# Nanobody substitutions against a bacterial ParE-like toxin domain

The starting design is a 124-residue nanobody, modelled against a bacterial ParE-like toxin domain-containing protein and held there mostly by CDR2. Structures and binding changes alike come from a computer model that evaluates predicted interfaces, and none is measured.

Target: MHLEATQTFIRRYKKLPSDIQDRAKKALELLQSNPGHPSLGHKKMAGQRDIFDLRVSQNYRITYQKIGTTAYLRKIGTHNLLRYP

Starting nanobody: QVQLVESVGGLVQPGDSLRLSCAASGPGVSKYNFAWFRQVPGKEREFVSHISSFGLTSYADSVEGRFTISRDSAKRTVYLQMNTLAPEDTAAYYCAASKSWDLATGPDSDYDSWGQGTLVTVSS

Predicted starting complex, target first:
């Protein structure tokens, strides 16, 4: 799976504490190499075509849109981001 | 530290494609993140595209959908495929590398190593 980050994702990522940035990097590396890994906890969001969320930590999530073999990273932030993924 | 050498650029027509390459040498190339920047004389250098050590990509809004960054670990080379070129793409293009920027399009001050630059001219 190929990953591409949107400008929105990058801006939000830059504002995170460094430990959350490190966890995000590890989660994204794992998503790319082993997208089925259980620790990702990722799932397709109800009512959203090809939009998924994945776990960075207990409180932090990433949302992405899958188009073909590419995941377009949309947002990173606290669990509340799931209202507007 | 790594050394970076860009390919020769070129003069092309609007709508043409061109592929730039950046050969990287030195220890630990696989752990580096790479970016392309460009500069029009008299203007600030601007971010074009980034690829992390694990292959995550990002693009400036002005090139999204037209440019593609990629890397070949075996050849230690980073590529910029530039499609649908327009006169506003005319610039000196620079390859840059950093170990400290995995996921961001940070400012050019975040990059440790730079190529010499290569000129791409799109005729108007």

Numbering runs sequentially along each chain rather than following an antibody scheme.

The nanobody's T57 pairs backbone to backbone with L3 and A5 in the target's N-terminal strand. Around it, L56 rests on the target's L3, Y59 lies against E4, and F54 reaches L28 and E29 on a target helix. In CDR3, L103 meets the target's Y13. The framework's E64 sits near the target's E4, which shares its negative charge.

## CDR2 along the target's N-terminal strand

Round 1 changes L to Y at position 56, and predicted affinity is much lower. The leucine packs against the target's L3, whereas the tyrosine variant has no reliable pose. A plausible reading is that this nonpolar spot suits a compact aliphatic group better than a long ring with a polar tip. The starting sequence remains the working design.

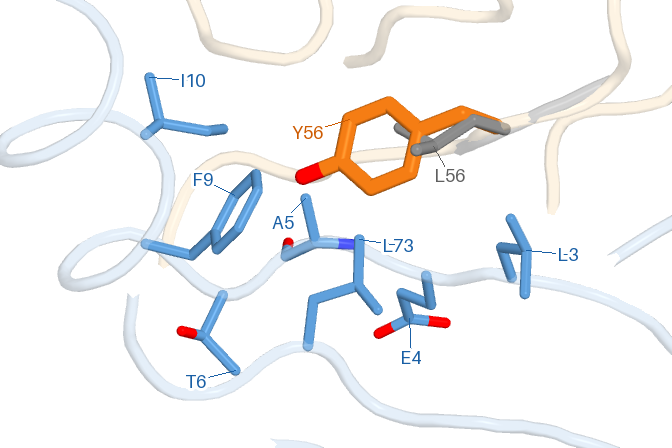
L to Y at position 56, overlaid on the earlier pose near the target's L3, A5, F9 and L73, with the old side chain gray, the new one orange and target residues blue. Each close-up shows one of several predicted models, with close polar atoms joined by dashes; the text follows the consensus of the predictions, so the two can differ.

Round 2, S to K at position 58, gives a large predicted loss and is dropped. The serine only grazes the target's A5 and I10, and with lysine the model cannot place the nanobody confidently. Both target residues are nonpolar, so a charge here may lose water without finding a partner.

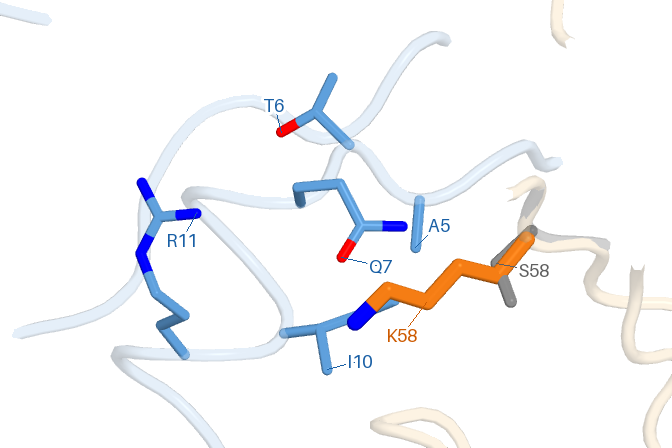
S to K at position 58, overlaid on the earlier pose beside the target's A5, Q7, I10 and R11.

In round 3, T to H at position 57 underperforms in silico. Threonine packs against the target's H2 and hydrogen-bonds to both H2 and the L3 backbone. Histidine retains only the main-chain pairing with L3 and A5. Being polar is apparently not enough, perhaps because the ring cannot reach where threonine's short hydroxyl does. T57 stays.

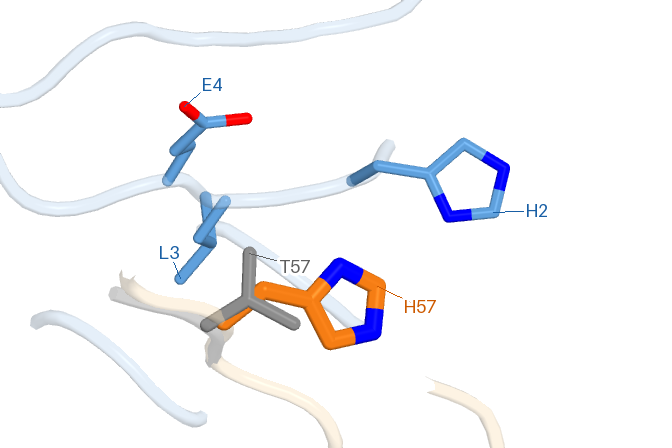
T to H at position 57, with the target's H2, L3 and E4.

Round 4 combines L to I at position 56, T to F at position 57 and L to R at position 103, and is expected to reduce affinity sharply. The original residues touch the target's L3, H2 and Y13, and the variant lacks a trustworthy pose. With three contacts disturbed together, no single substitution can be blamed, and none is kept.

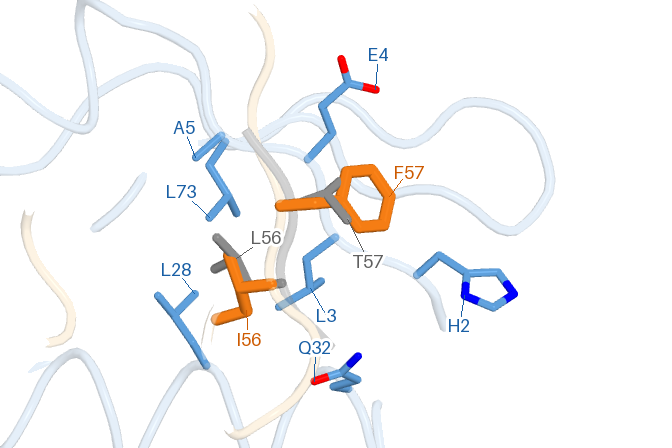
T to F at position 57 and L to I at position 56, near the target's H2, L3, A5 and L28.

Round 5 tries L to K at position 56, which is predicted to destabilize the complex severely. Leucine's packing on the target's L3 gives way to an uncertain placement. Lysine has a greasy stem but a charged end, so this result and the tyrosine one both suggest a need for a fully nonpolar side chain. L56 is retained.

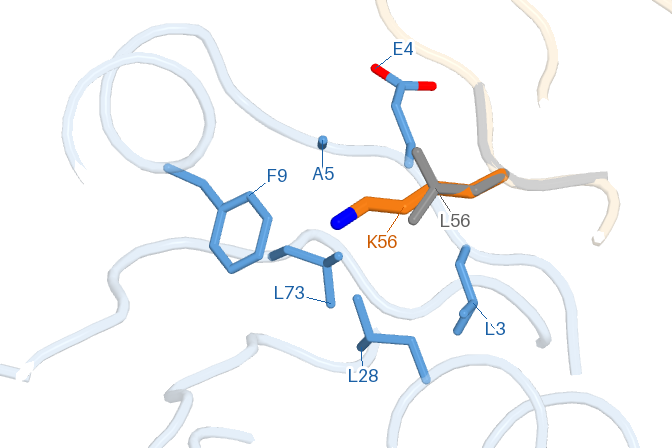
L to K at position 56, overlaid on the earlier pose among the target's L3, A5, F9, L28 and L73.

With T to I at position 57 in round 6, predicted affinity is lower. The backbone pairing survives, and the nanobody's L56 picks up a contact with the target's E4, but the H2 contacts and the extra bond to the L3 backbone disappear. Isoleucine shares threonine's beta branch and lacks its hydroxyl, which points to the hydroxyl as the useful feature. The working design is unchanged.

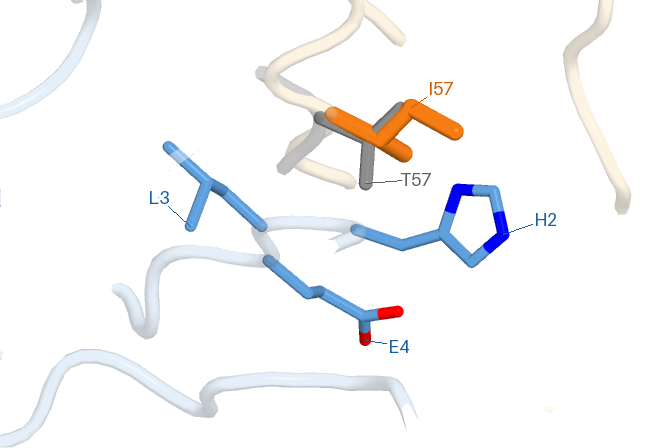
T to I at position 57, beside the target's H2, L3 and E4.

## The CDR2 turn and CDR3 at the target's helices

Round 7 brings G to W at position 55, L to I at position 56 and L to V at position 103, for a large predicted loss. Beforehand, G55 skims the target's H2 and L3, while the leucines rest on L3 and Y13. Afterward there is no dependable pose. Tryptophan could crowd the turn, or the beta-branched replacements could fit poorly, but this round cannot separate those explanations. All three are discarded.

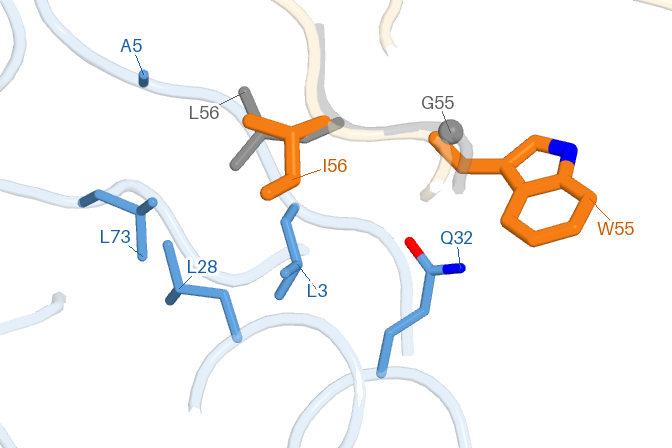
L to I at position 56 and G to W at position 55, overlaid on the earlier pose near the target's L3, L28 and Q32.

F to Y at position 54, in round 8, underperforms badly in silico. The phenylalanine lies against the target's L28 and E29, with a backbone hydrogen bond to Q32. Adding one hydroxyl leaves the model without a convincing arrangement. The ring's tip may have little room, or may sit where a polar group goes unsatisfied. F54 stays.

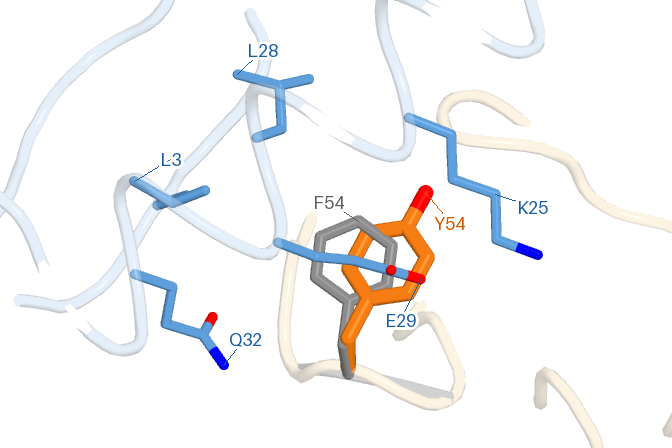
F to Y at position 54, overlaid on the earlier pose by the target's K25, L28, E29 and Q32.

Round 9 changes F to R at position 54 and is expected to reduce affinity greatly. Arginine could in principle pair with the target's E29, yet no reliable complex emerges to replace the ring's contacts with L28 and E29. Alongside tyrosine, this suggests that the site rewards nonpolar coverage of the helix. The substitution is not kept.

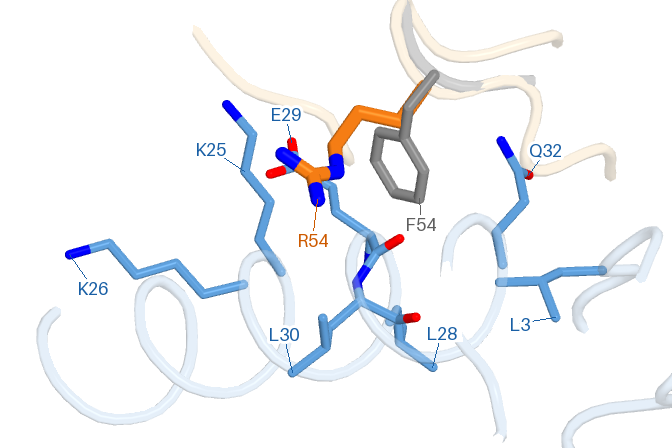
F to R at position 54, overlaid on the earlier pose near the target's K25, K26, L28 and E29.

Round 10 makes T to A at position 57, L to F at position 103 and A to W at position 104, and the set gives a predicted loss. It removes the hydroxyl facing the target's strand and adds rings where L103 meets the target's Y13 and A104 brushes K14. The new pose is too uncertain to show which change matters, and none carries forward.

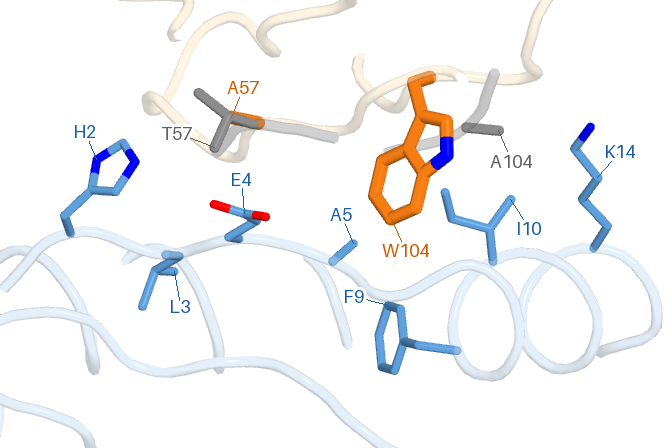
T to A at position 57 and A to W at position 104, with the target's H2, L3, I10 and K14.

Round 11 joins L to S at position 56, P to R at position 107 and D to V at position 108, and predicted affinity is far lower. Of the original three, only L56 has a steady target contact, with L3, and the variant cannot be positioned with confidence. Losing that leucine is a reasonable suspect, though the other two substitutions could reshape CDR3. The working design is still the starting sequence.

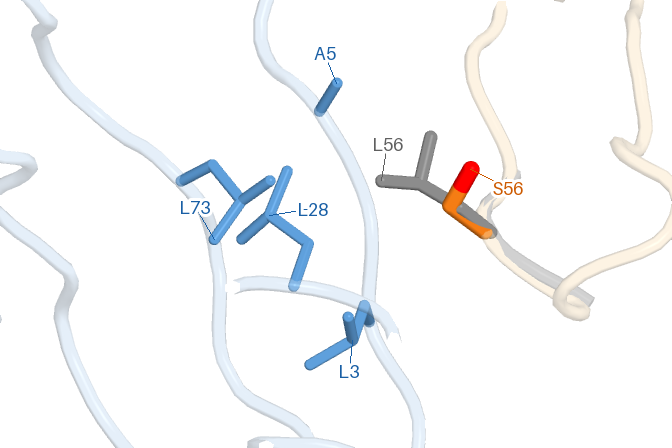
L to S at position 56, overlaid on the earlier pose near the target's L3, A5, L28 and L73.

## Around the target's I10, Y13 and K25

Round 12 combines N to S at position 33, S to L at position 58 and G to L at position 106, and outperforms the working design in silico. Where S58 only grazed the target, L58 packs against A5, T6, Q7 and I10. Position 33 has no steady contact either way, and position 106 loses a faint touch with the target's K14.

Elsewhere, the nanobody's D102 gains a hydrogen bond to the target's Y13 and a salt bridge with K14, while Y59 loses its backbone bond to Q7. Filling a largely nonpolar patch with leucine is an attractive explanation, consistent with the lysine result at 58, but that substitution is not tested alone. All three enter the working design.

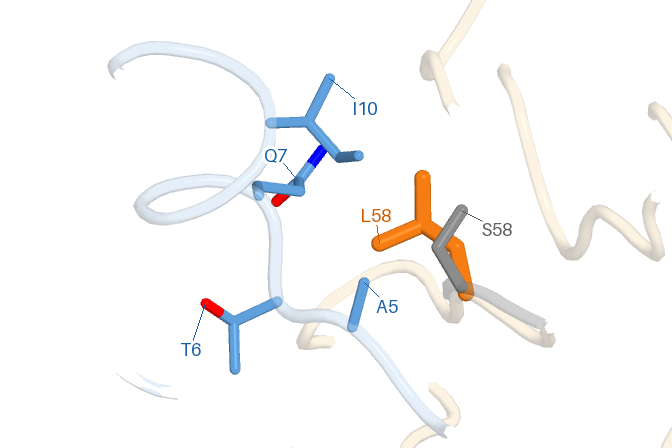
S to L at position 58, against the target's A5, T6, Q7 and I10.

In round 13, K to S at position 99 is expected to enhance affinity and is carried forward. Neither residue holds a steady target contact, but other contacts shift. The nanobody's F54 and D102 now pack against the target's K25. D102 gives up its bonds to Y13 and K14 and approaches the like-charged E29, and W101 loses a backbone bond to K25. This mixed exchange does not clearly explain the gain. Serine may let CDR3 settle differently, or it may help to shed a positive charge when facing a lysine-rich surface.

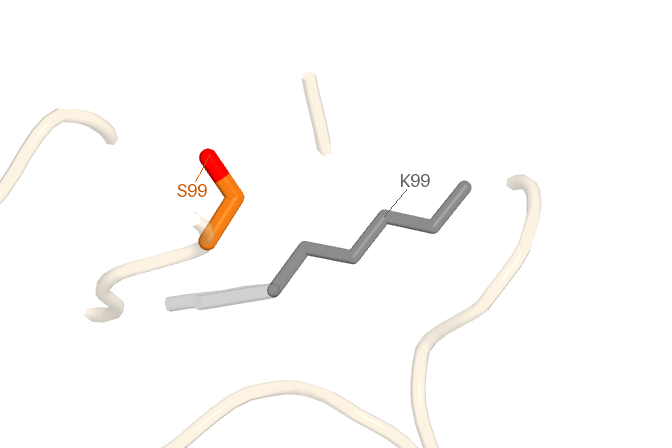
K to S at position 99, with no target residue close enough to be drawn.

Round 14, A to G at position 104, is predicted to stabilize the complex and joins the working design. By this stage the alanine packs on the target's I10, whereas glycine only brushes I10 and K14. Meanwhile, the nanobody's W101 gains packing against the target's Y13. Removing a methyl group may give the loop enough room or flexibility to trade a small contact for an aromatic one.

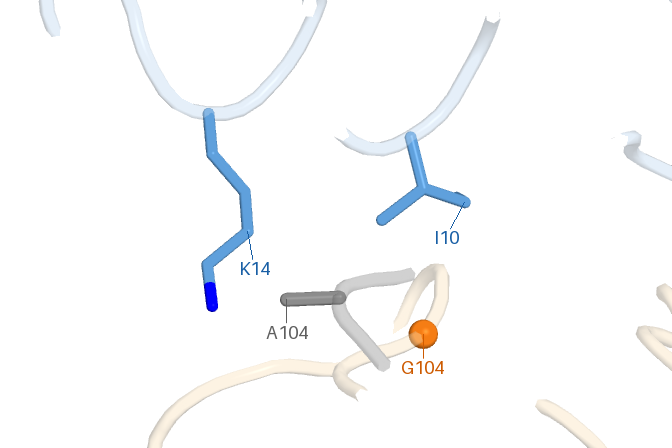
A to G at position 104, near the target's I10 and K14.

Round 15 changes L to Y at position 103, for a steep predicted loss. In the working design this leucine touches both Y13 and K25 of the target, spanning two helices. The tyrosine variant has no credible pose, perhaps because a rigid, polar-tipped ring fits poorly between them. L103 remains.

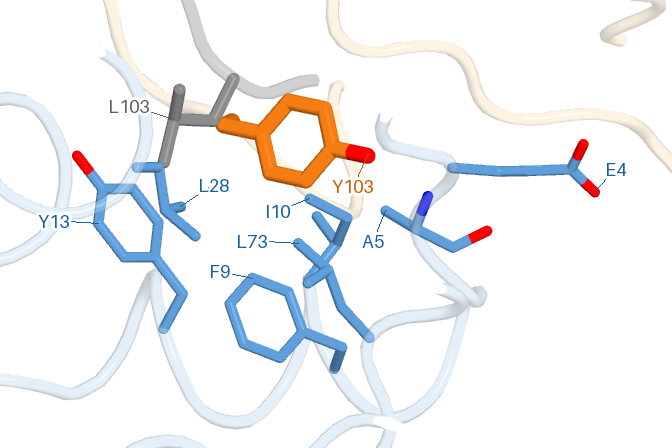
L to Y at position 103, overlaid on the earlier pose among the target's F9, I10, Y13 and L28.

With L to N at position 103 in round 16, predicted affinity is much lower. The packing on the target's Y13 and K25 again gives way to an unreliable placement. Asparagine is close to leucine in size but polar, so the site probably needs nonpolar character as well as fit. Leucine is kept.

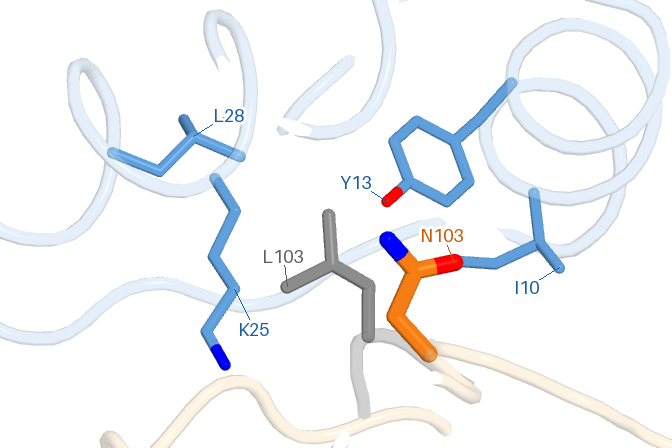
L to N at position 103, overlaid on the earlier pose near the target's I10, Y13, K25 and L28.

## Position 57 and the strand edge

Round 17 tries T to L at position 57, which is predicted to destabilize the complex strongly and is dropped. Leucine preserves the backbone pairing with the target's L3 and A5 but loses the H2 contacts and the additional bond to L3. The nanobody's F54 also slips off the target's K25. As with histidine and isoleucine, pairing alone seems unable to make up for threonine's side-chain interactions.

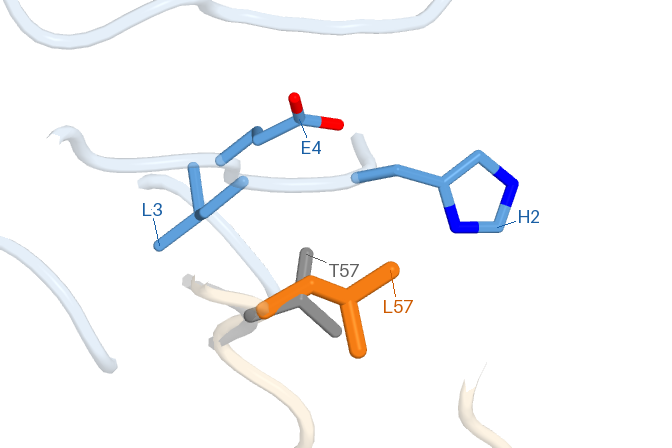
T to L at position 57, next to the target's H2, L3 and E4.

## The assembled interface

The best design overall is the one from round 14. It carries S33, L58, S99, G104 and L106, has a confidently modelled interface, and far outperforms the starting nanobody in silico.

Final nanobody: QVQLVESVGGLVQPGDSLRLSCAASGPGVSKYSFAWFRQVPGKEREFVSHISSFGLTLYADSVEGRFTISRDSAKRTVYLQMNTLAPEDTAAYYCAASSSWDLGTLPDSDYDSWGQGTLVTVSS

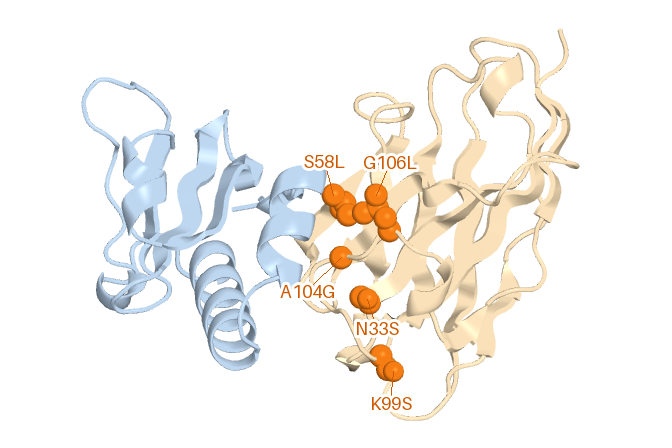
The whole final complex, with the target pale blue, the nanobody pale orange and the side chains that differ from the start as orange spheres.

Against this target, the predictions favor a CDR2 that pairs with the N-terminal strand, using threonine at 57 to bond with the target's H2 and L3. They favor nonpolar side chains around it: phenylalanine at 54 on the target's K25, L28 and E29, leucine at 56 on L3, and leucine at 58 across A5 to I10, although the support for L58 comes from a combined substitution.

In CDR3, they favor leucine at 103 between the target's Y13 and K25, glycine at 104, and serine over lysine at 99. The final model also has the nanobody's W101 on the target's Y13 and K14, L106 on Q7, and polar partners for the target's lysines: D102 forms a salt bridge with K25, while D110 forms one with K14 and T105 hydrogen-bonds to it. These contacts are not tested individually, nor are the remaining like-charge pairings of the nanobody's E64 and D102 with the target's E4 and E29.

The predictions argue against replacing T57, putting a positive charge at 54, 56 or 58, using tyrosine at 54, 56 or 103, and making position 103 polar.